# Editing a minibinder against an Aeribacillus cupin

The target is a cupin domain-containing protein from Aeribacillus, possibly a single domain of it: MKEISEQIKKSPEKTTRQYFVGQLSRPQTLPYIEGDKLEIGITSYGDFKGELPHYHTQSYEYQYIISGKTEYFDVETGELYTFQKGDFYVTPPGIKYAQRSQPGTVIFLLKRPRGMIK

The starting design is a 68-residue minibinder: MDEREYVKEIQEELAKKMENLAIELIELVENDDEPGFGIKSKKVKKLIKKILQYMKMIIEYKREEEEQ

The two are predicted to dock like this:
Amino acid sequence: MKEISEQIKKSPEKTTRQYFVGQLSRPQTLPYIEGDKLEIGITSYGDFKGELPHYHTQSYEYQYIISGKTEYFDVETGELYTFQKGDFYVTPPGIKYAQRSQPGTVIFLLKRPRGMIK
Amino acid sequence: MDEREYVKEIQEELAKKMENLAIELIELVENDDEPGFGIKSKKVKKLIKKILQYMKMIIEYKREEEEQ
Repeated sequence: MKEISEQIKKSPEKTTRQYFVGQLSRPQTLPYIEGDKLEIGITSYGDFKGELPHYHTQSYEYQYIISGKTEYFDVETGELYTFQKGDFYVTPPGIKYAQRSQPGTVIFLLKRPRGMIK
Repeated sequence: MDEREYVKEIQEELAKKMENLAIELIELVENDDEPGFGIKSKKVKKLIKKILQYMKMIIEYKREEEEQ
């Protein structure tokens, strides 16, 4: 079997996201379960994609770079981070950021609500 | 129980195991005295790799289902 990043890259030329756990509003091509608190998935970037700055008021985002490279810009501090295969980072609620990924980048995503832990 | 229902139950169990590992990952990160942006923890990476193994198994079962 090929690496999971290669299996997910079936998506053609646009960014796609496959969820395995979560409350989803998007069609999925793979089996998943509904979770009422967590979202677990994979984002595959087919072409270069820049994102406008945004933030989440209610969730933490845990991201791990499976393959490729992404640039993460913290709007408040003005710092630019480059993350590549093997890097892991956490974006707390309220952090305003912009992210730009290279084609072929695959990222693990886990989202959880801010009140989940204790 | 037919084969399709059995495969679906396996896939759902794998997704549940993935959810349980994600809870462990969250707890590990929250208890880390040096949580940080871009910090590389071997324990965190190991948990993520286990989660990815379950994702791979779900994909494999789906592919086999589609071949039938």

The site is a largely hydrophobic face of the target's strands, including Phe20, Ile40, Tyr62, Tyr64, Phe88, Phe108 and Leu110. Around it lie the target's N-terminal helix, a loop bearing Pro31 and Ile33, and the charged Arg112. The binder covers it with two helices and their connecting loop.

All structures here are predicted, and each verdict on binding comes from scoring those models, with nothing measured. Edited residues always belong to the binder. Each candidate is built from and compared with the running best, initially the starting design.

## p.Glu19Asp and p.Leu52Lys

Glu19, in the first helix, grazes target residues including Val21 and Ile33; Leu52, in the second, rests on target Ile66. The pair is predicted to be severely damaging. No reliable pose emerges, perhaps because lysine brings charge onto a nonpolar surface.

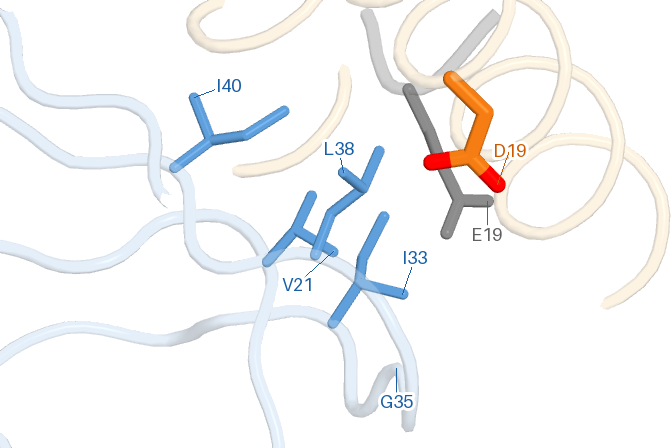
The p.Glu19Asp edit, old side chain gray and new orange, with target Val21, Ile33, Leu38 and Ile40 in blue. Here and below, any dashes link polar atoms that lie close in one sampled model; some don't hold up in repeat predictions, and the text doesn't count them.

## p.Ala15Glu, p.Leu25Ile and p.Lys56Glu

Ala15 touches target Ile33, Leu25 skims target Phe108 and Leu110, and Lys56 meets target Met1. This candidate scores far below the running best. Its placement is uncertain, but the new acids would plausibly suit neither Ile33 nor the target's nearby Glu3.

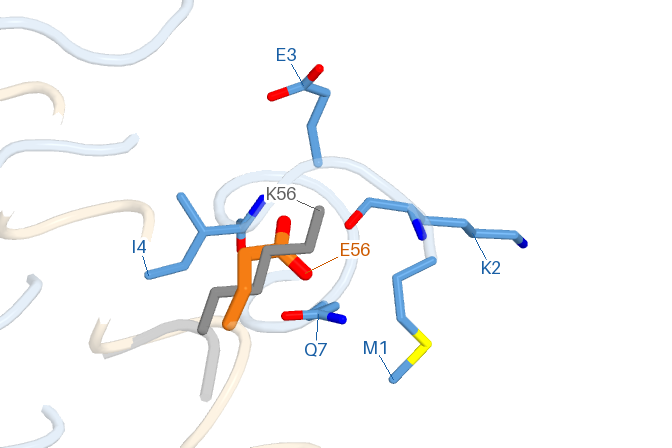
The p.Lys56Glu edit, overlaid on the earlier pose, near target Met1, Glu3 and Gln7.

## p.Val29Leu, p.Lys56His and p.Ile58Met

Val29 lies against target Tyr62 and Phe88, Lys56 against target Met1, and Ile58 against target Phe20 and Pro31. The edits are expected to reduce affinity. Leu29 and Met58 keep the same partners, while His56 hydrogen-bonds to target Gln7. These contacts leave the decline unexplained.

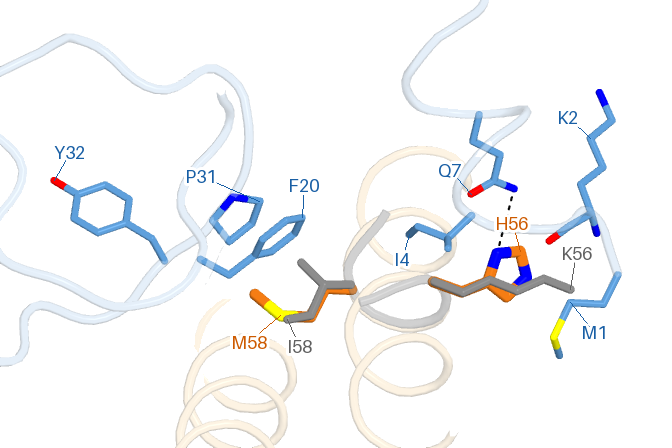
The p.Lys56His and p.Ile58Met edits with target Met1, Gln7, Phe20 and Pro31.

## p.Lys16His, p.Gly38Leu and p.Val44Trp

Lys16 brushes target Ile33, the loop's Gly38 brushes target Phe88 and Tyr89, and Val44 sits on target Phe88. The combination is predicted to be tolerated, scoring about level, and is not retained. His16 settles on Ile33, Leu38 reaches target Phe83, and Trp44 adds target Tyr64. Extra contact alone evidently guarantees no gain.

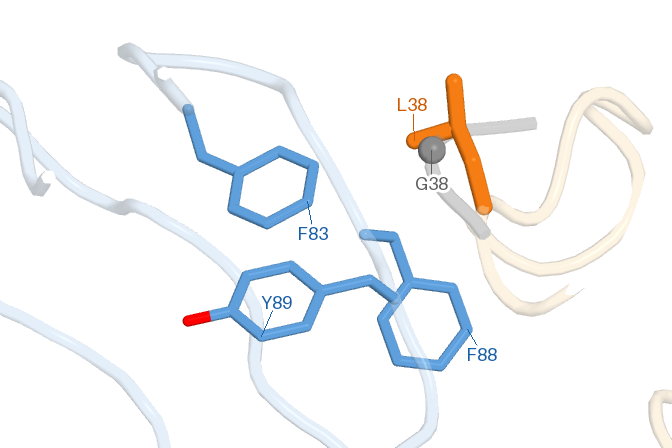
The p.Gly38Leu edit with target Phe83, Phe88 and Tyr89.

## p.Pro35Glu and p.Phe37Met

In the binder's loop, Pro35 has no lasting partner, while Phe37 touches target Tyr72, Phe83 and Tyr89. The pair is predicted to be advantageous and becomes the running best. Met37 keeps those aromatics and adds target Tyr81; Glu35 stays free. Flexible methionine may fit the cluster better, though removing proline could also matter.

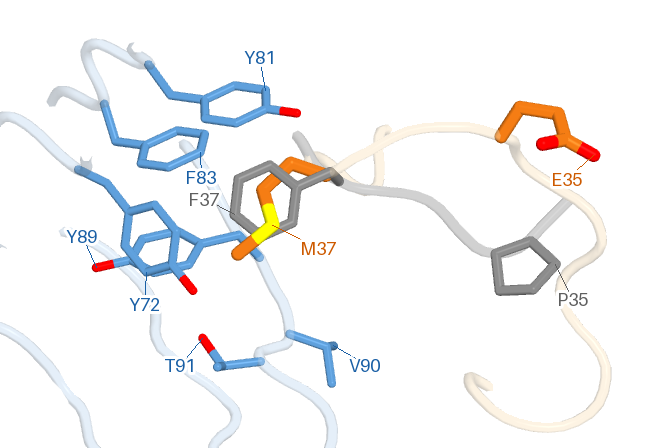
The p.Phe37Met and p.Pro35Glu edits with target Tyr72, Tyr81, Phe83 and Tyr89.

## p.Leu25Phe, p.Lys45Gln and p.Met55Leu

Leu25 grazes target Leu110, Lys45 hydrogen-bonds to the backbone of target Gly86, and Met55 contacts target Phe20, Ile42 and Phe108. By the score, the result is greatly inferior. Without a dependable pose, crowding at 25, a lost bond at 45 and poor fit at 55 all remain possible.

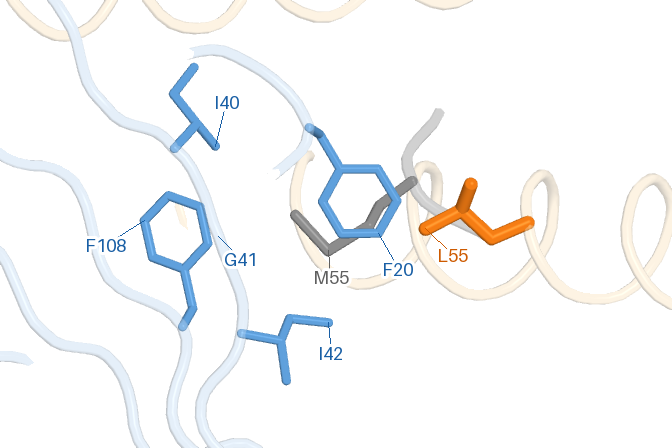
The p.Met55Leu edit, overlaid on the earlier pose, with target Phe20, Ile42 and Phe108.

## p.Ala15Leu, p.Ile23Leu and p.Met55Ala

Ala15 meets target Ile33, Ile23 skims target Leu38 and Met116, and Met55 spans target Phe20, Ile42 and Phe108. These edits are predicted to destabilize the complex. Leu15 adds target Val21 and Gly35, and Leu23 remains marginal. Ala55 keeps only Phe20, so unfilled hydrophobic space is a likely cost.

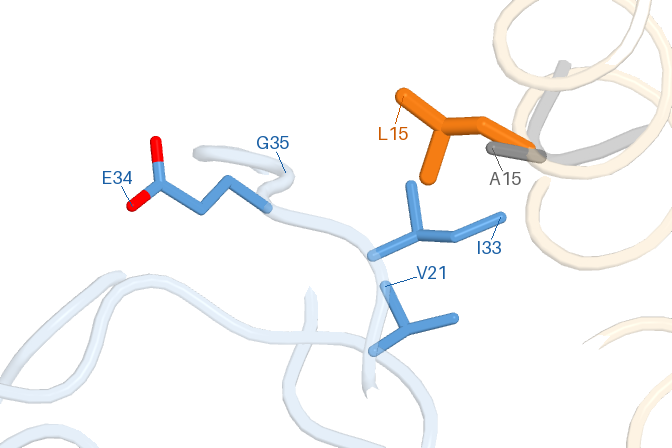
The p.Ala15Leu edit, with the old binder overlaid on the new pose, near target Val21, Ile33 and Gly35.

## p.Ala15Phe and p.Ile26Val

Ala15 touches target Ile33, and Ile26 nestles among target Tyr62, Leu110, Arg112 and Met116. The candidate scores below the running best. Phe15 adds target Phe20, Pro31 and Tyr32, and Val26 adds target Ile117. However, binder Glu12 leaves Ile33 and binder Ala22 leaves Leu110, suggesting the helix seats differently.

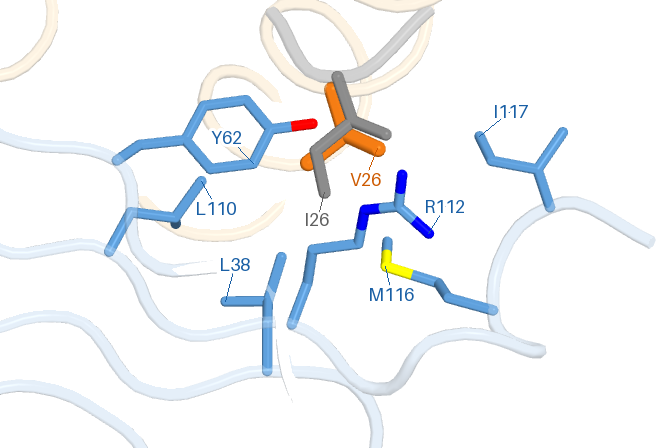
The p.Ile26Val edit with target Tyr62, Leu110, Arg112, Met116 and Ile117.

## p.Ile48Tyr, p.Leu52Ile and p.Met55Phe

Along the second helix, Ile48 covers target Tyr64 and Phe88; Leu52, target Tyr64, Ile66 and Phe108; and Met55, target Phe20, Ile42 and Phe108. A large loss of affinity is predicted. No convincing pose forms, possibly because two new rings overfill this closely fitted face.

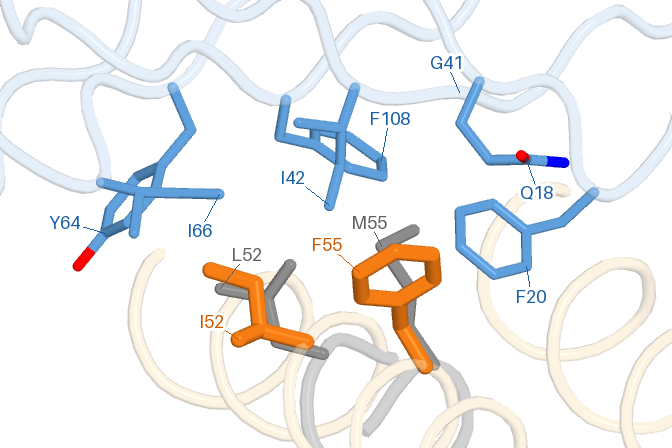
The p.Met55Phe and p.Leu52Ile edits, overlaid on the earlier pose, with target Phe20, Ile42, Tyr64, Ile66 and Phe108.

## p.Asp2Thr, p.Lys16His and p.Lys62Gln

Asp2 and Lys16 have no consistent partners in the running best, and Lys62 just reaches target Pro31. This set is superior by the score and is carried forward. Thr2 remains free, His16 lies on target Ile33, and Gln62 meets target Leu30. Shedding charge beside this nonpolar loop may help, although no edit is isolated.

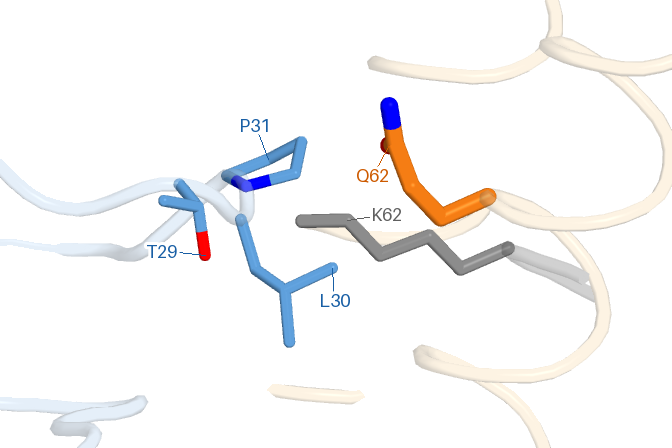
The p.Lys62Gln edit with target Thr29, Leu30 and Pro31.

## p.Ala15Phe, p.Glu30Asp and p.Gly36Gln

Ala15 contacts target Ile33, Glu30 forms a salt bridge with target Arg112, and Gly36 lacks a regular partner. Together the edits are predicted to be damaging. Asp30 keeps the bridge and hydrogen-bonds to target Tyr62, while Gln36 makes a backbone bond with target Val90. Phe15 spreads across the target's Pro31–Ile33 loop, perhaps displacing binder Gln11, Glu12 and His16, which all lose contact there.

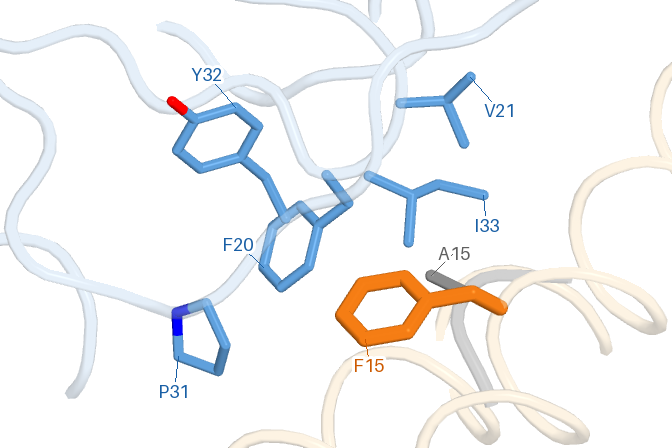
The p.Ala15Phe edit with target Phe20, Pro31, Tyr32 and Ile33.

## p.Glu12Trp, p.Leu25Lys and p.Val44Ser

Glu12 leans on target Ile33, Leu25 grazes target Phe108 and Leu110, and Val44 rests on target Phe88. Predicted affinity falls. Trp12 adds a hydrogen bond to target Tyr32's backbone and Ser44 still touches Phe88, but Lys25 disengages and binder Ala22 loses target Ile40 and Leu110. Polar side chains probably suit this face poorly.

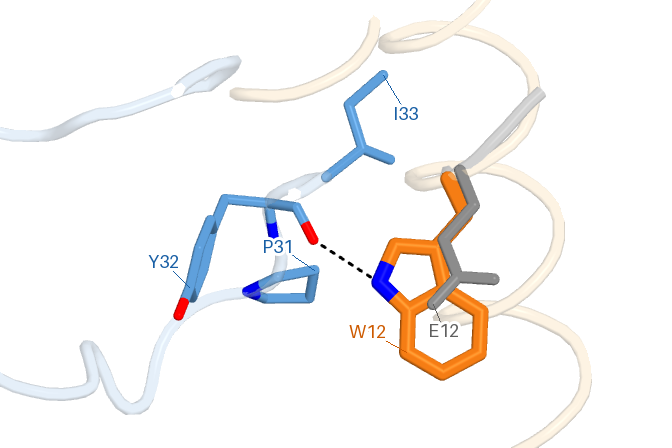
The p.Glu12Trp edit with target Pro31, Tyr32 and Ile33.

## p.His16Arg, p.Glu30Arg and p.Ile58Gly

His16 lies on target Ile33, Glu30 pairs with target Arg112, and Ile58 touches target Phe20. The candidate is inferior by the score. Arg16 hardly reaches Ile33, Arg30 gives up the salt bridge, and Gly58 has no lasting contact. Charge repulsion and lost packing could both contribute.

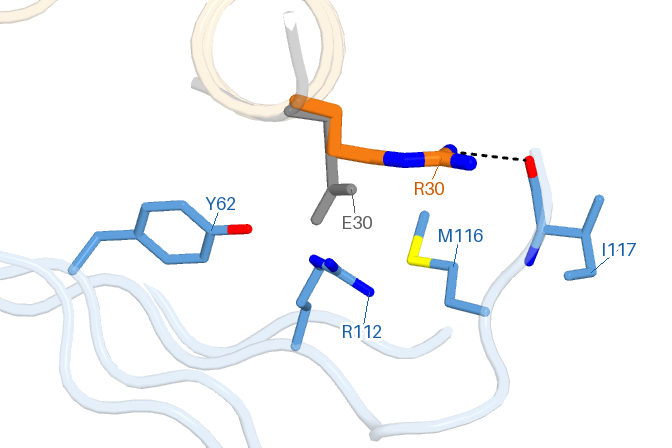
The p.Glu30Arg edit with target Tyr62, Arg112, Met116 and Ile117.

## p.Ala15Phe and p.Ala22Gly

Ala15 sits against target Ile33, and Ala22 against target Ile40 and Leu110. The pair is expected to reduce affinity. Phe15 again covers the target's loop as binder Gln11 and Glu12 withdraw, and Gly22 only skims the strands. The ring may be too bulky, while glycine removes a packing methyl and tends to weaken helices.

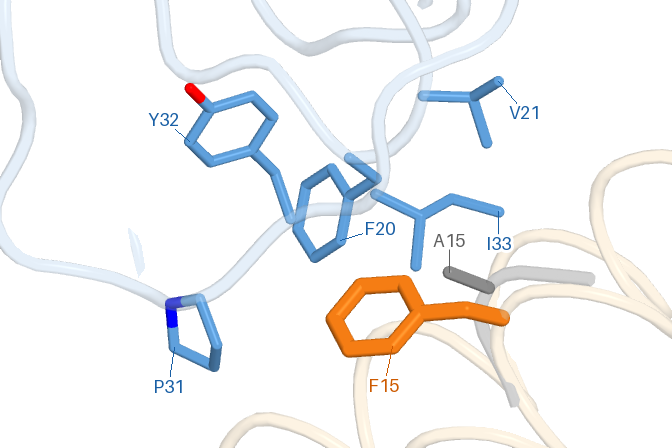
The p.Ala15Phe edit beside target Phe20, Val21, Pro31, Tyr32 and Ile33.

## p.Ile48Leu and p.Leu52Arg

Ile48 contacts target Tyr64 and Phe88, and Leu52 contacts target Tyr64, Ile66 and Phe108. Marked destabilization of the complex is predicted. Leu48 gains Phe108, but Arg52 retains only Ile66, and binder Ile39 loses its backbone bond to Phe88. As with lysine, charge at 52 is the likelier problem.

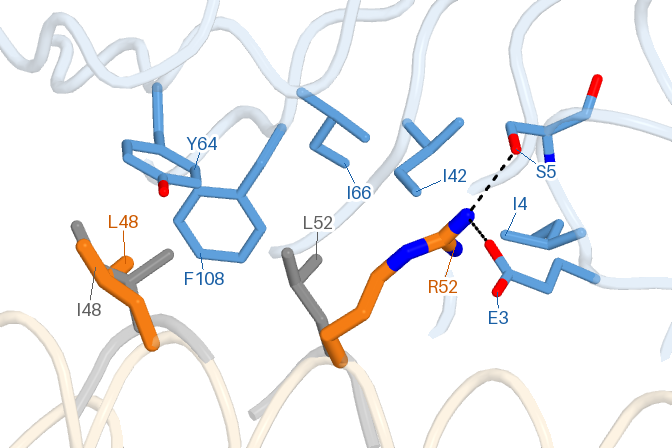
The p.Leu52Arg and p.Ile48Leu edits with target Tyr64, Ile66 and Phe108.

## p.Val44Gly, p.Lys56Glu and p.Arg63Tyr

Val44 rests on target Phe88, Lys56 runs along target Met1, Glu3 and Ile4, and Arg63 brushes target Gln7. The result scores far below the running best. Gly44 and Tyr63 lose contact, Glu56 moves to Gln7, and binder Met37 leaves much of its aromatic cluster. A loosened loop and repulsion from Glu3 are plausible causes.

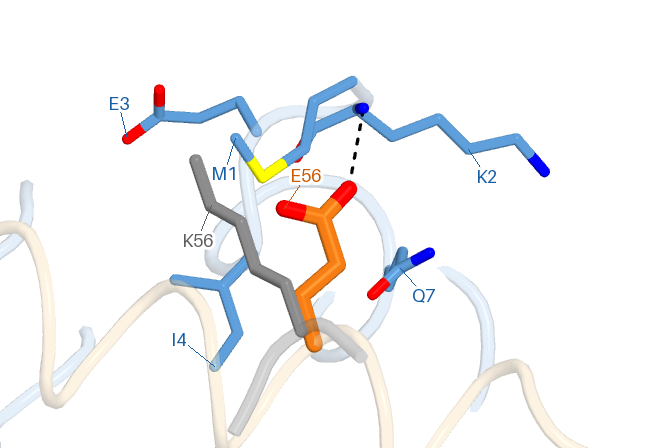
The p.Lys56Glu edit with target Met1, Glu3, Ile4 and Gln7.

## p.Ile51Met, p.Met55Lys and p.Arg63Lys

Ile51 touches target Phe108, Met55 lies among target Ile4, Phe20, Gly41, Ile42 and Phe108, and Arg63 grazes target Gln7. The edits are predicted to be strongly damaging. The binder shifts: Met51 keeps Phe108, Lys63 disengages, and Lys55 holds only Phe20. This hydrophobic pocket probably cannot accommodate a charge.

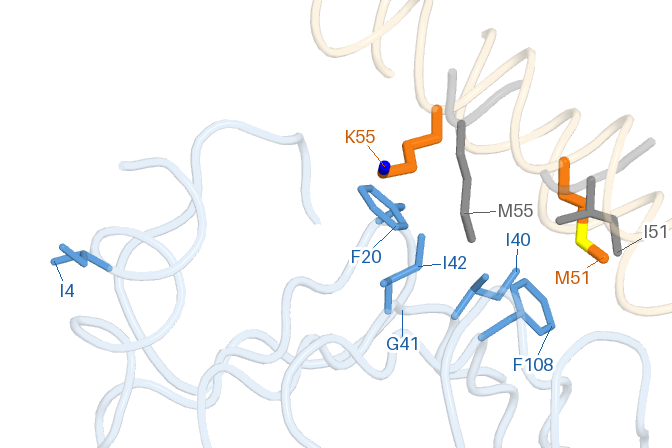
The p.Met55Lys and p.Ile51Met edits with target Ile4, Phe20, Ile42 and Phe108.

## p.Ala15Leu, p.His16Tyr and p.Ile48Val

Ala15 and His16 both touch target Ile33, while Ile48 covers target Tyr64 and Phe88. This combination is expected to enhance affinity and becomes the running best. Leu15 adds target Phe20, Pro31 and Tyr32, Tyr16 stays on Ile33, and Val48 adds target Phe108. Leucine may cover the loop with less crowding than phenylalanine. Its earlier decline came alongside p.Met55Ala, so its own contribution remains uncertain.

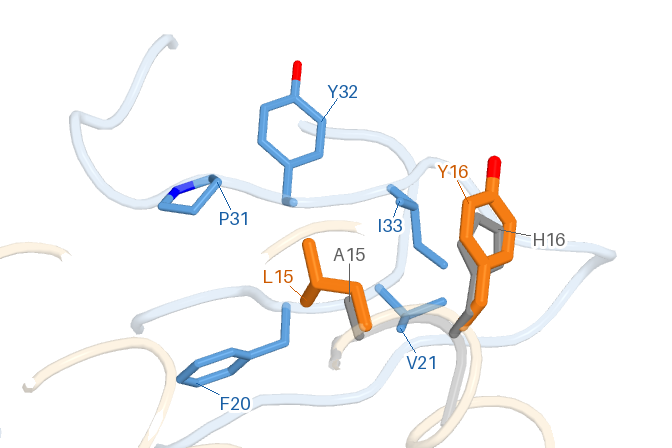
The p.Ala15Leu and p.His16Tyr edits with target Phe20, Pro31, Tyr32 and Ile33.

## What the predictions favor

The overall best scores far above the start and has a confidently predicted interface. It carries p.Asp2Thr, p.Ala15Leu, p.Lys16Tyr, p.Pro35Glu, p.Phe37Met, p.Ile48Val and p.Lys62Gln.

Its sequence is: MTEREYVKEIQEELLYKMENLAIELIELVENDDEEGMGIKSKKVKKLVKKILQYMKMIIEYQREEEEQ

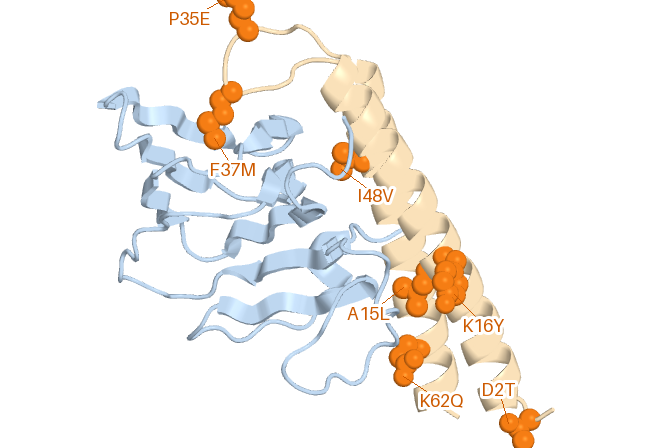
The final complex, target pale blue and binder pale orange, with side chains that differ from the start as orange spheres.

The predictions favor a closely fitted nonpolar face on the target's strands, supplied by binder Ala22, Ile26, Val29, Val48, Leu52 and Met55. Every candidate altering Leu52 or Met55 scores lower, though always with accompanying edits. Around this core, the models favor leucine at 15 and an aromatic at 16 against target Ile33, and flexible methionine at 37 among the target's aromatics. They also retain binder Glu30 paired with target Arg112, Lys45 bonded to target Gly86's backbone, and Lys56 near target Glu3.

The predictions argue against charge at 52 or 55, charge reversal at 30 or 56, glycine in place of helical packing residues, and bulky rings at 15, 48 or 55. This target appears to reward side chains that fill the available space while leaving their neighbors seated.